# A nanobody against a NifB/NifX family protein

The surface covered by this nanobody was a short β-strand with a helix on either side, a mix of charged and hydrophobic side chains. It belonged to a NifB/NifX family molybdenum-iron cluster-binding protein from Sporomusaceae. All structures and outcomes here were computed, and none was tested by experiment.

Target sequence: MARKVAIASSDGVFINQHFGRAQQFQIYALDAQLQKFVLEEVRQTQGICSQQQHQPSLLSEKVAALSDCQMVLASRIGPGAADALLERGIEPYVVADFIEDALEKIAVFWQRQRRFFS

Starting nanobody: DVQLVESGGGLVQPGGSLRLSCAASGRTFSKRTMGWFRQAPGKEREFVVAIFADGSIYDAVSLEGRFTISRDNAKNTVYLQINSLRPEDTAVYYCASLNPLILLGDENVNGLNYWGQGTLVTVSS

Modelled complex:
Amino acid sequence: MARKVAIASSDGVFINQHFGRAQQFQIYALDAQLQKFVLEEVRQTQGICSQQQHQPSLLSEKVAALSDCQMVLASRIGPGAADALLERGIEPYVVADFIEDALEKIAVFWQRQRRFFS
Amino acid sequence: DVQLVESGGGLVQPGGSLRLSCAASGRTFSKRTMGWFRQAPGKEREFVVAIFADGSIYDAVSLEGRFTISRDNAKNTVYLQINSLRPEDTAVYYCASLNPLILLGDENVNGLNYWGQGTLVTVSS
Repeated sequence: MARKVAIASSDGVFINQHFGRAQQFQIYALDAQLQKFVLEEVRQTQGICSQQQHQPSLLSEKVAALSDCQMVLASRIGPGAADALLERGIEPYVVADFIEDALEKIAVFWQRQRRFFS
Repeated sequence: DVQLVESGGGLVQPGGSLRLSCAASGRTFSKRTMGWFRQAPGKEREFVVAIFADGSIYDAVSLEGRFTISRDNAKNTVYLQINSLRPEDTAVYYCASLNPLILLGDENVNGLNYWGQGTLVTVSS
């Protein structure tokens, strides 16, 4: 099974979007043969405006739309959203970096994690 | 938000053992990556060991396996067992809930990292 990372980005280059406001996520999957992340899709999600962020059902729907991903990277993630992601088994990371650089680090990290257990 | 409180530090003799505890708040503890860091006098804080939500463990190679992390999700508690204590293990030990990209030196990590106040371990001669 490919491990997936959802990235809140408006330009496909930098991690520049708040989780709640993001209307699209770059979905990267780790290719086991290449040991590199490959863009699988750009997934559309409903942006949650500031008034709607107090509606738990909208947050829950957004989190559920990413339930195939193991991680979410965004420039900001509120504590409530982070808890919702964690409860669904999705690790929330707040990072403002180039997508390529962040993914390279995650690929190294996941390889080291597997080595310690295998 | 996560609050972390370490305990169990104290004065021990070389060759001894010590078990540190870290009580965590929050209903998502079992889903978080937890770790231990330490800071000896006059040195930079250094990574000791981490445990991930799936139970996988990542430790600092230089510490030669003398440090064992475990977690009890029912008690929202992380433990650090320190064996074969040496004088150079004298440090303030910190519990953390953190983004594991910090372990790879990513200075662009800017949120959802939580630290305890630390517990002092002194190994006397």

Numbering ran sequentially along each chain, without an antibody scheme. Every edit was in the nanobody, and each mutant was built on the running best and compared with it.

## 1. Positions 31, 52 and 54

The first mutant combined K to L at position 31 in CDR1 with F to S at position 52 and D to S at position 54 in CDR2. Computed binding went up, making it the running best.

K31 had rested on the target's L86, and leucine, a plausible hydrophobic partner, reached E87 as well. CDR2 gave up contacts with the target's F109, Q113 and F117, which suggested they were dispensable.

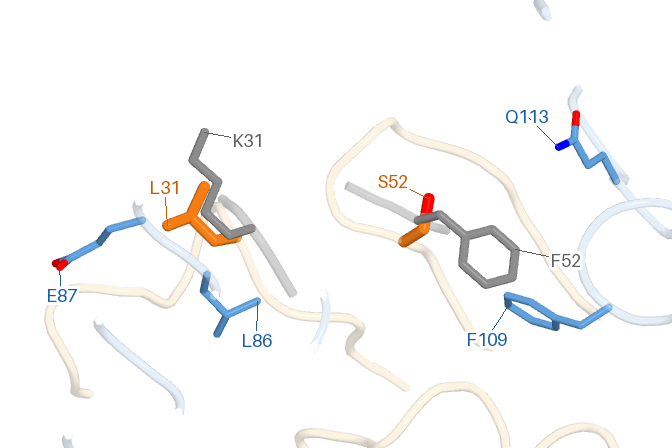
K to L at position 31 and F to S at position 52 near target L86, E87, F109 and Q113, with old side chains gray, new ones orange and the target blue. Dashes in these pictures mark polar contacts in a single prediction; the text counts only contacts that most of the models share.

## 2. Positions 27, 31 and 108

Next came R to I at position 27, L to Q at position 31 and N to K at position 108 in CDR3. Predicted affinity decreased sharply, and no reliable pose emerged.

R27 had formed salt bridges with the target's D83 and E87, which isoleucine could not replace. That was a likely cost, though position 31 also turned polar.

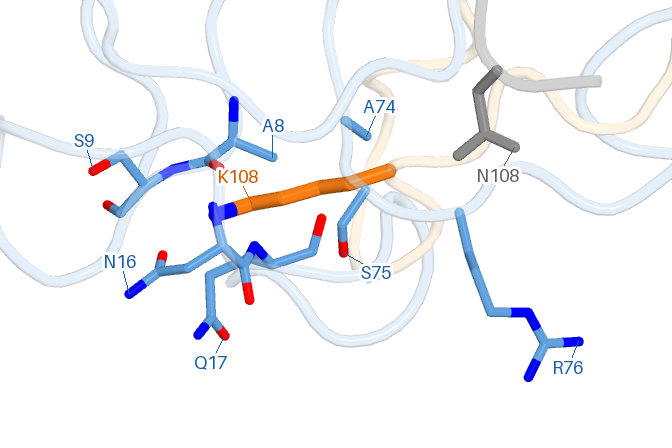
N to K at position 108, laid onto the earlier pose, near target N16, Q17 and R76.

## 3. Positions 54, 101 and 113

This mutant carried S to D at position 54, L to V at position 101 and N to T at position 113. The calculation favored it, and it became the running best.

L101 had touched only the target's Y93, whereas the shorter valine nestled against Y93, K105, I106 and F109. With neither other position making steady contact, that fit was the likeliest explanation.

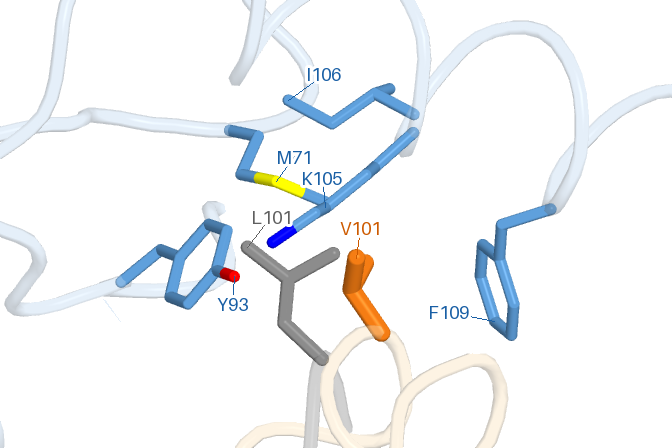
L to V at position 101 beside target Y93, K105, I106 and F109.

## 4. Positions 27, 54 and 109

R to D at position 27, D to E at position 54 and V to Y at position 109 followed. The mutant ranked far lower, without a dependable pose.

Aspartate would put negative charge beside the target's acidic D83 and E87, probably turning attraction into repulsion. Tyrosine also added bulk where V109 had only grazed the target's strand.

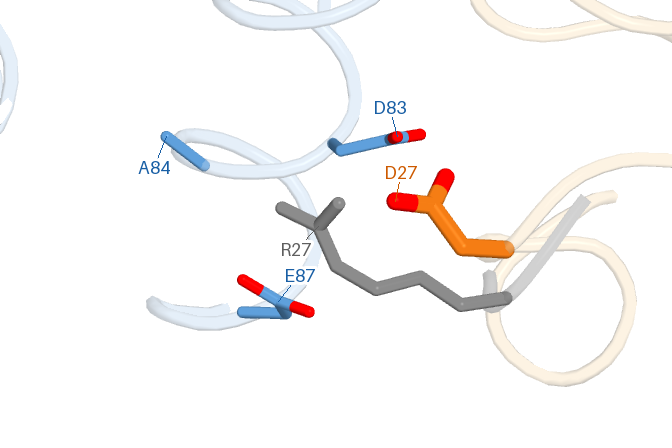
R to D at position 27, laid onto the earlier pose, beside target D83 and E87.

## 5. Positions 54, 107 and 112

With D to E at position 54, E to Y at position 107 and L to I at position 112, computed binding went down steeply.

Y107 found new contacts with the target's Y93, V95 and K105, and position 54 stayed clear. Isoleucine kept the target's P92 and V94 but lost I77 and A82, so leucine's shape may have suited that hydrophobic patch better.

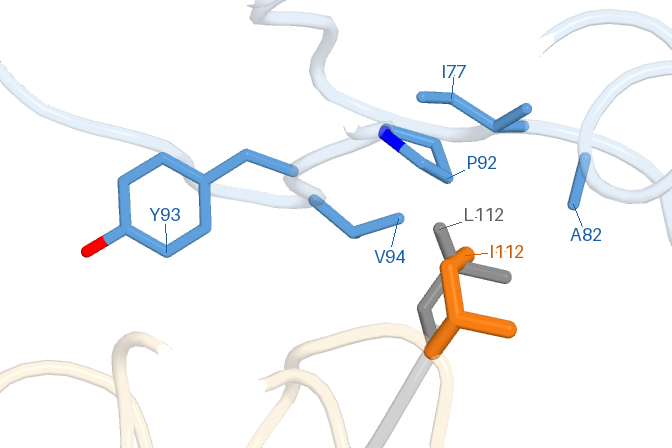
L to I at position 112 among target I77, A82, P92 and V94.

## 6. Positions 27 and 101

Pairing R to E at position 27 with V to I at position 101 was predicted to destabilize the complex severely, leaving the pose unresolved.

Another acid replaced the arginine that paired with the target's D83 and E87. Isoleucine might have crowded the site valine occupied, but the charge reversal obscured its effect.

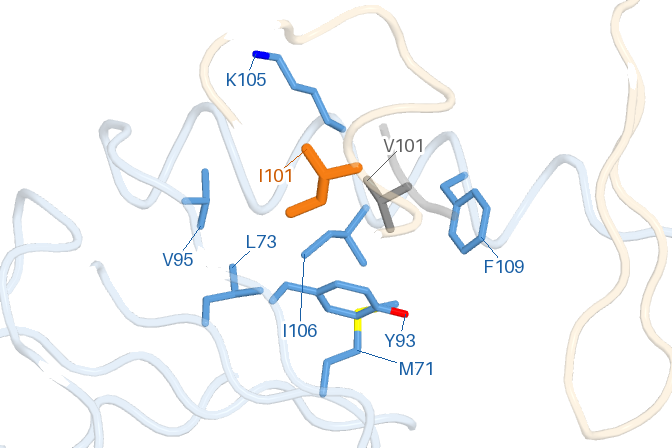
V to I at position 101 near target Y93, K105, I106 and F109.

## 7. Positions 110 and 111

Here the edits were N to I at position 110 and G to F at position 111. The calculation strongly disfavored them and settled on no convincing pose.

Both original residues had merely brushed the target's V94, so contacts explained little. The loop may have needed glycine's flexibility.

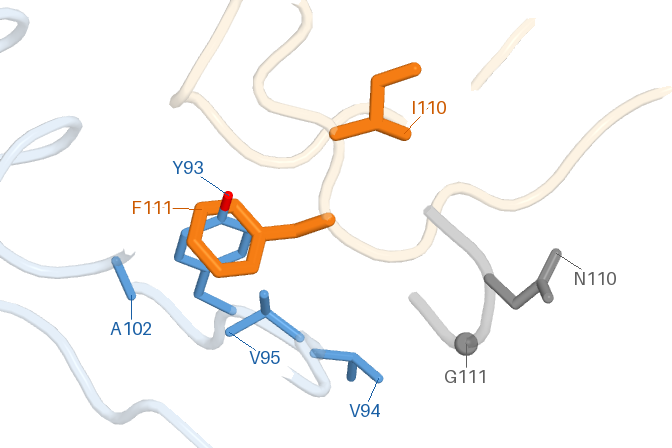
N to I at position 110 and G to F at position 111, laid onto the earlier pose, near target Y93, V94 and V95.

## 8. Positions 31, 58 and 101

This mutant had L to K at position 31, Y to F at position 58 and V to L at position 101. It ranked much lower.

The pose shifted. K31 hydrogen-bonded to the backbone of the target's E87, and F58 moved from the target's F116 to F109 and Q113. Leucine at 101 lost the target's Y93, I106 and F109, while the nanobody's T28 and N99 lost hydrogen bonds. The damage appeared to be spread across the interface.

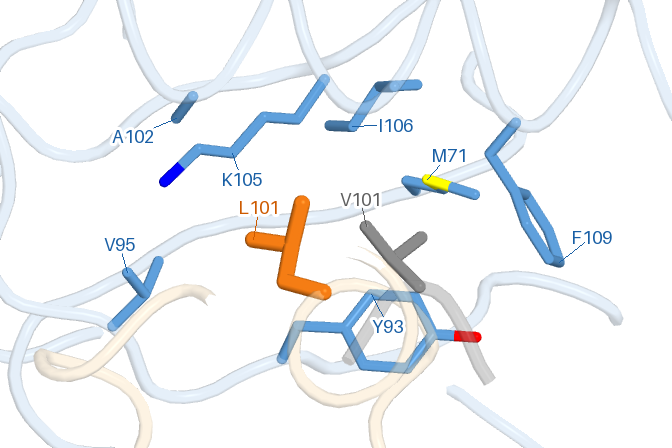
V to L at position 101 near target Y93, V95, K105 and F109.

## 9. Positions 27, 31 and 100

R to K at position 27, L to F at position 31 and P to W at position 100 came together. Predicted affinity fell a long way, with no trustworthy pose.

Lysine kept the charge but lacked arginine's forked tip for bridging the target's D83 and E87. Large rings also replaced compact residues against the target's L86 and F109, so crowding was equally plausible.

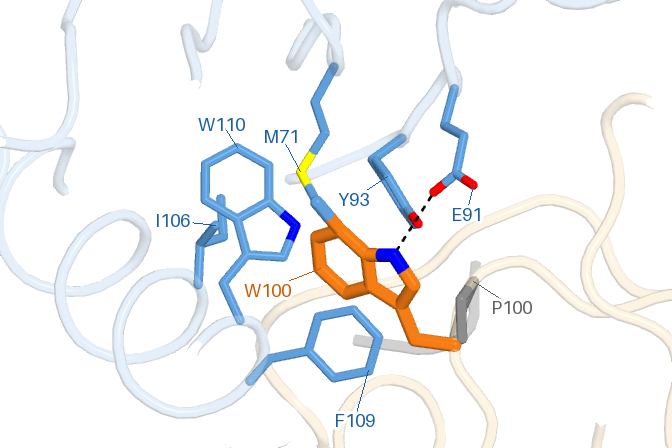
P to W at position 100 near target Y93, I106 and F109.

## 10. Positions 58, 110 and 112

The edits Y to R at position 58, N to S at position 110 and L to D at position 112 sent computed binding far down. The pose was uncertain.

Y58 had leaned on the target's F116, and L112 on its I77, A82, P92 and V94. Charges probably suited these hydrophobic partners poorly.

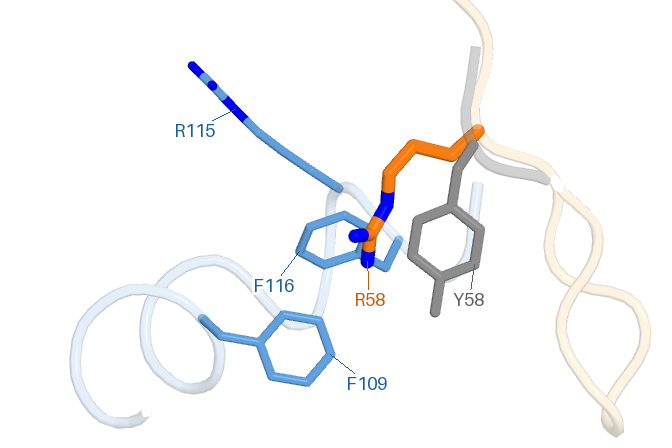
Y to R at position 58, laid onto the earlier pose, near target F109, R115 and F116.

## 11. Positions 54 and 104

D to H at position 54 accompanied L to I at position 104. This pair was heavily disfavored by the calculation and could not be placed reliably.

D54 had made no lasting contact, while L104 had sat against the target's V108, F109 and F116. Isoleucine's earlier branch may have spoiled that fit.

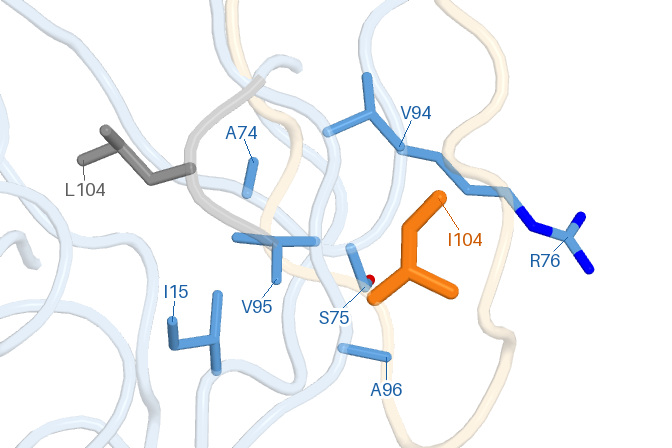
L to I at position 104, laid onto the earlier pose, near target R76, V94 and V95.

## 12. Positions 32, 99 and 100

The next mutant took R to Q at position 32, N to D at position 99 and P to G at position 100. It ranked far lower, with no clear pose.

R32 had formed a salt bridge with the target's D83, N99 a hydrogen bond to its P92 backbone, and P100 a contact with its F109. Losing the charge, the hydrogen-bond donor or the rigid ring could each have mattered.

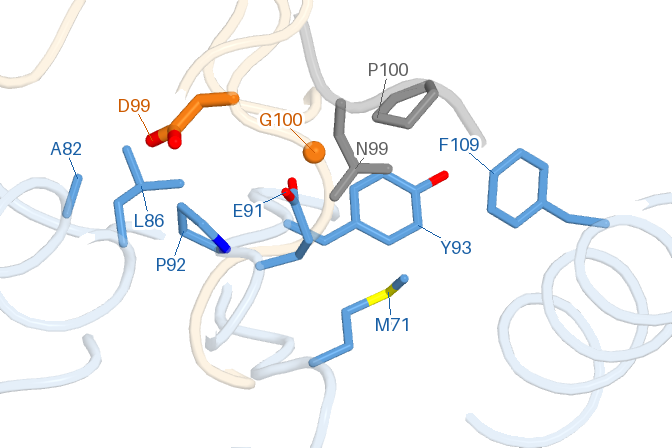
N to D at position 99 and P to G at position 100, laid onto the earlier pose, near target P92, Y93 and F109.

## 13. Positions 106 and 109

D to Y at position 106 was joined by V to N at position 109. Predicted affinity increased greatly, and this mutant became the running best.

D106 had made no steady contact. Tyrosine lay against the target's V95, D97 and K105 and hydrogen-bonded to D97. Where V109 had skimmed the strand, asparagine hydrogen-bonded to the target's V94 backbone. The pose shifted, and the nanobody's N99 switched to that backbone too. Both edits plausibly contributed.

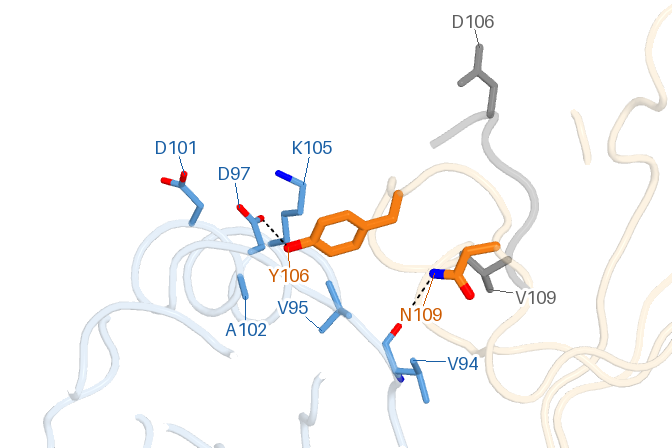
D to Y at position 106 and V to N at position 109, with the old binder laid onto the new pose, near target V94, V95, D97 and K105.

## 14. Positions 101 and 109

V to L at position 101 and N to A at position 109 were predicted to destabilize the complex markedly.

In a shifted pose, leucine kept the target's Y93 and traded V95 for I106 and F109. Alanine could not keep the hydrogen bond to the target's V94 backbone, and N99 lost its own, suggesting that the asparagines had helped align the loop.

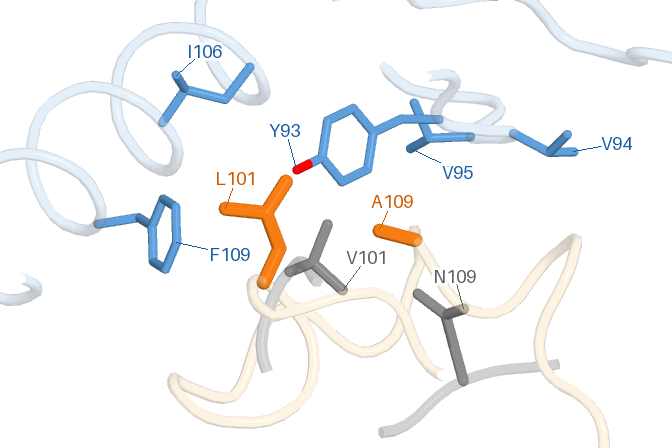
V to L at position 101 and N to A at position 109, with the old binder laid onto the new pose, near target Y93, V94 and F109.

## 15. Positions 54, 57 and 106

With D to E at position 54, I to G at position 57 and Y to F at position 106, computed binding dropped substantially.

Phenylalanine kept the ring contacts but lost the hydrogen bond to the target's D97, pointing to the hydroxyl. The CDR2 positions made almost no contact, although glycine could have loosened that loop.

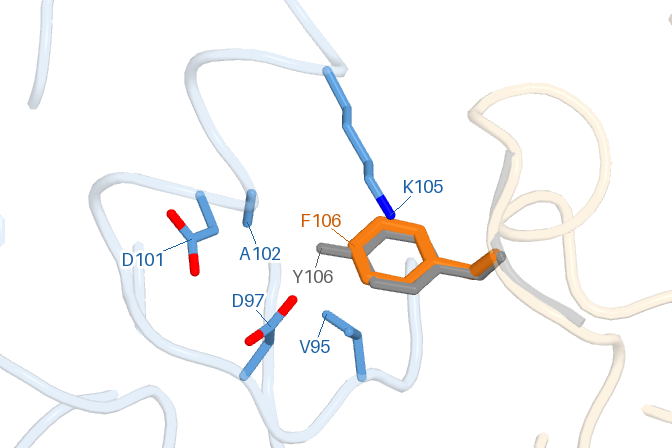
Y to F at position 106 beside target V95, D97 and K105.

## 16. Positions 99, 100 and 106

N to G at position 99, P to I at position 100 and Y to S at position 106 ranked far lower and yielded no credible pose.

The edits removed an amide bonded to the target's V94, a proline against its E91 and Y93, and a tyrosine reaching its D97. CDR3 probably lost both grip and shape.

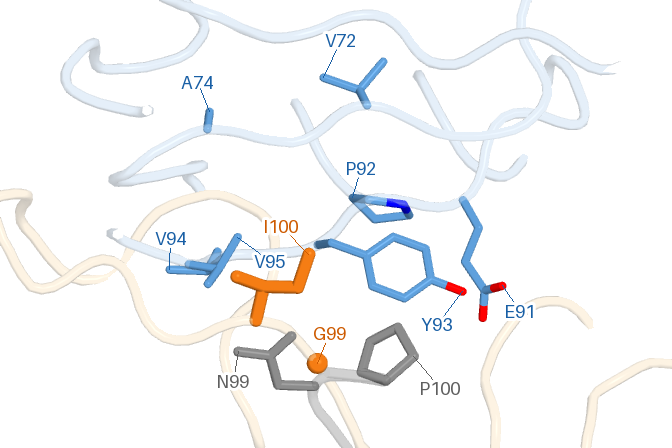
N to G at position 99 and P to I at position 100, laid onto the earlier pose, near target E91, Y93 and V94.

## What this target wanted

The overall best was mutant 13, which ranked far above the start and had a confidently predicted interface. It carried L31, S52, V101, Y106, N109 and T113 as new residues.

Final nanobody: DVQLVESGGGLVQPGGSLRLSCAASGRTFSLRTMGWFRQAPGKEREFVVAISADGSIYDAVSLEGRFTISRDNAKNTVYLQINSLRPEDTAVYYCASLNPVILLGYENNNGLTYWGQGTLVTVSS

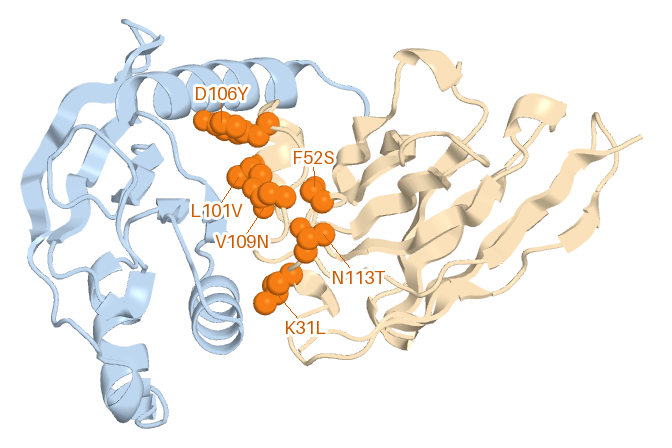
The final complex, with the target pale blue, the nanobody pale orange and side chains that differ from the start as orange spheres.

Because edits always came in groups, preferences at single positions remained inferences. In CDR1, the predictions favored R27 and R32 against the target's acidic helix, T28 hydrogen-bonding to its D83, and L31 on its L86.

In CDR3, they favored asparagines at 99 and 109 for the target's V94 backbone, and a tyrosine at 106 whose hydroxyl could reach its D97. P100, V101, L104 and L112 supplied hydrophobic packing along the target's strand and neighboring helix, with CDR2's Y58 covering the target's F109 and F116.

The predictions argued against replacing R27, especially with an acid, against bulk at 100, 101 or 111, and against isoleucine at 104 or 112 or a charge at 112.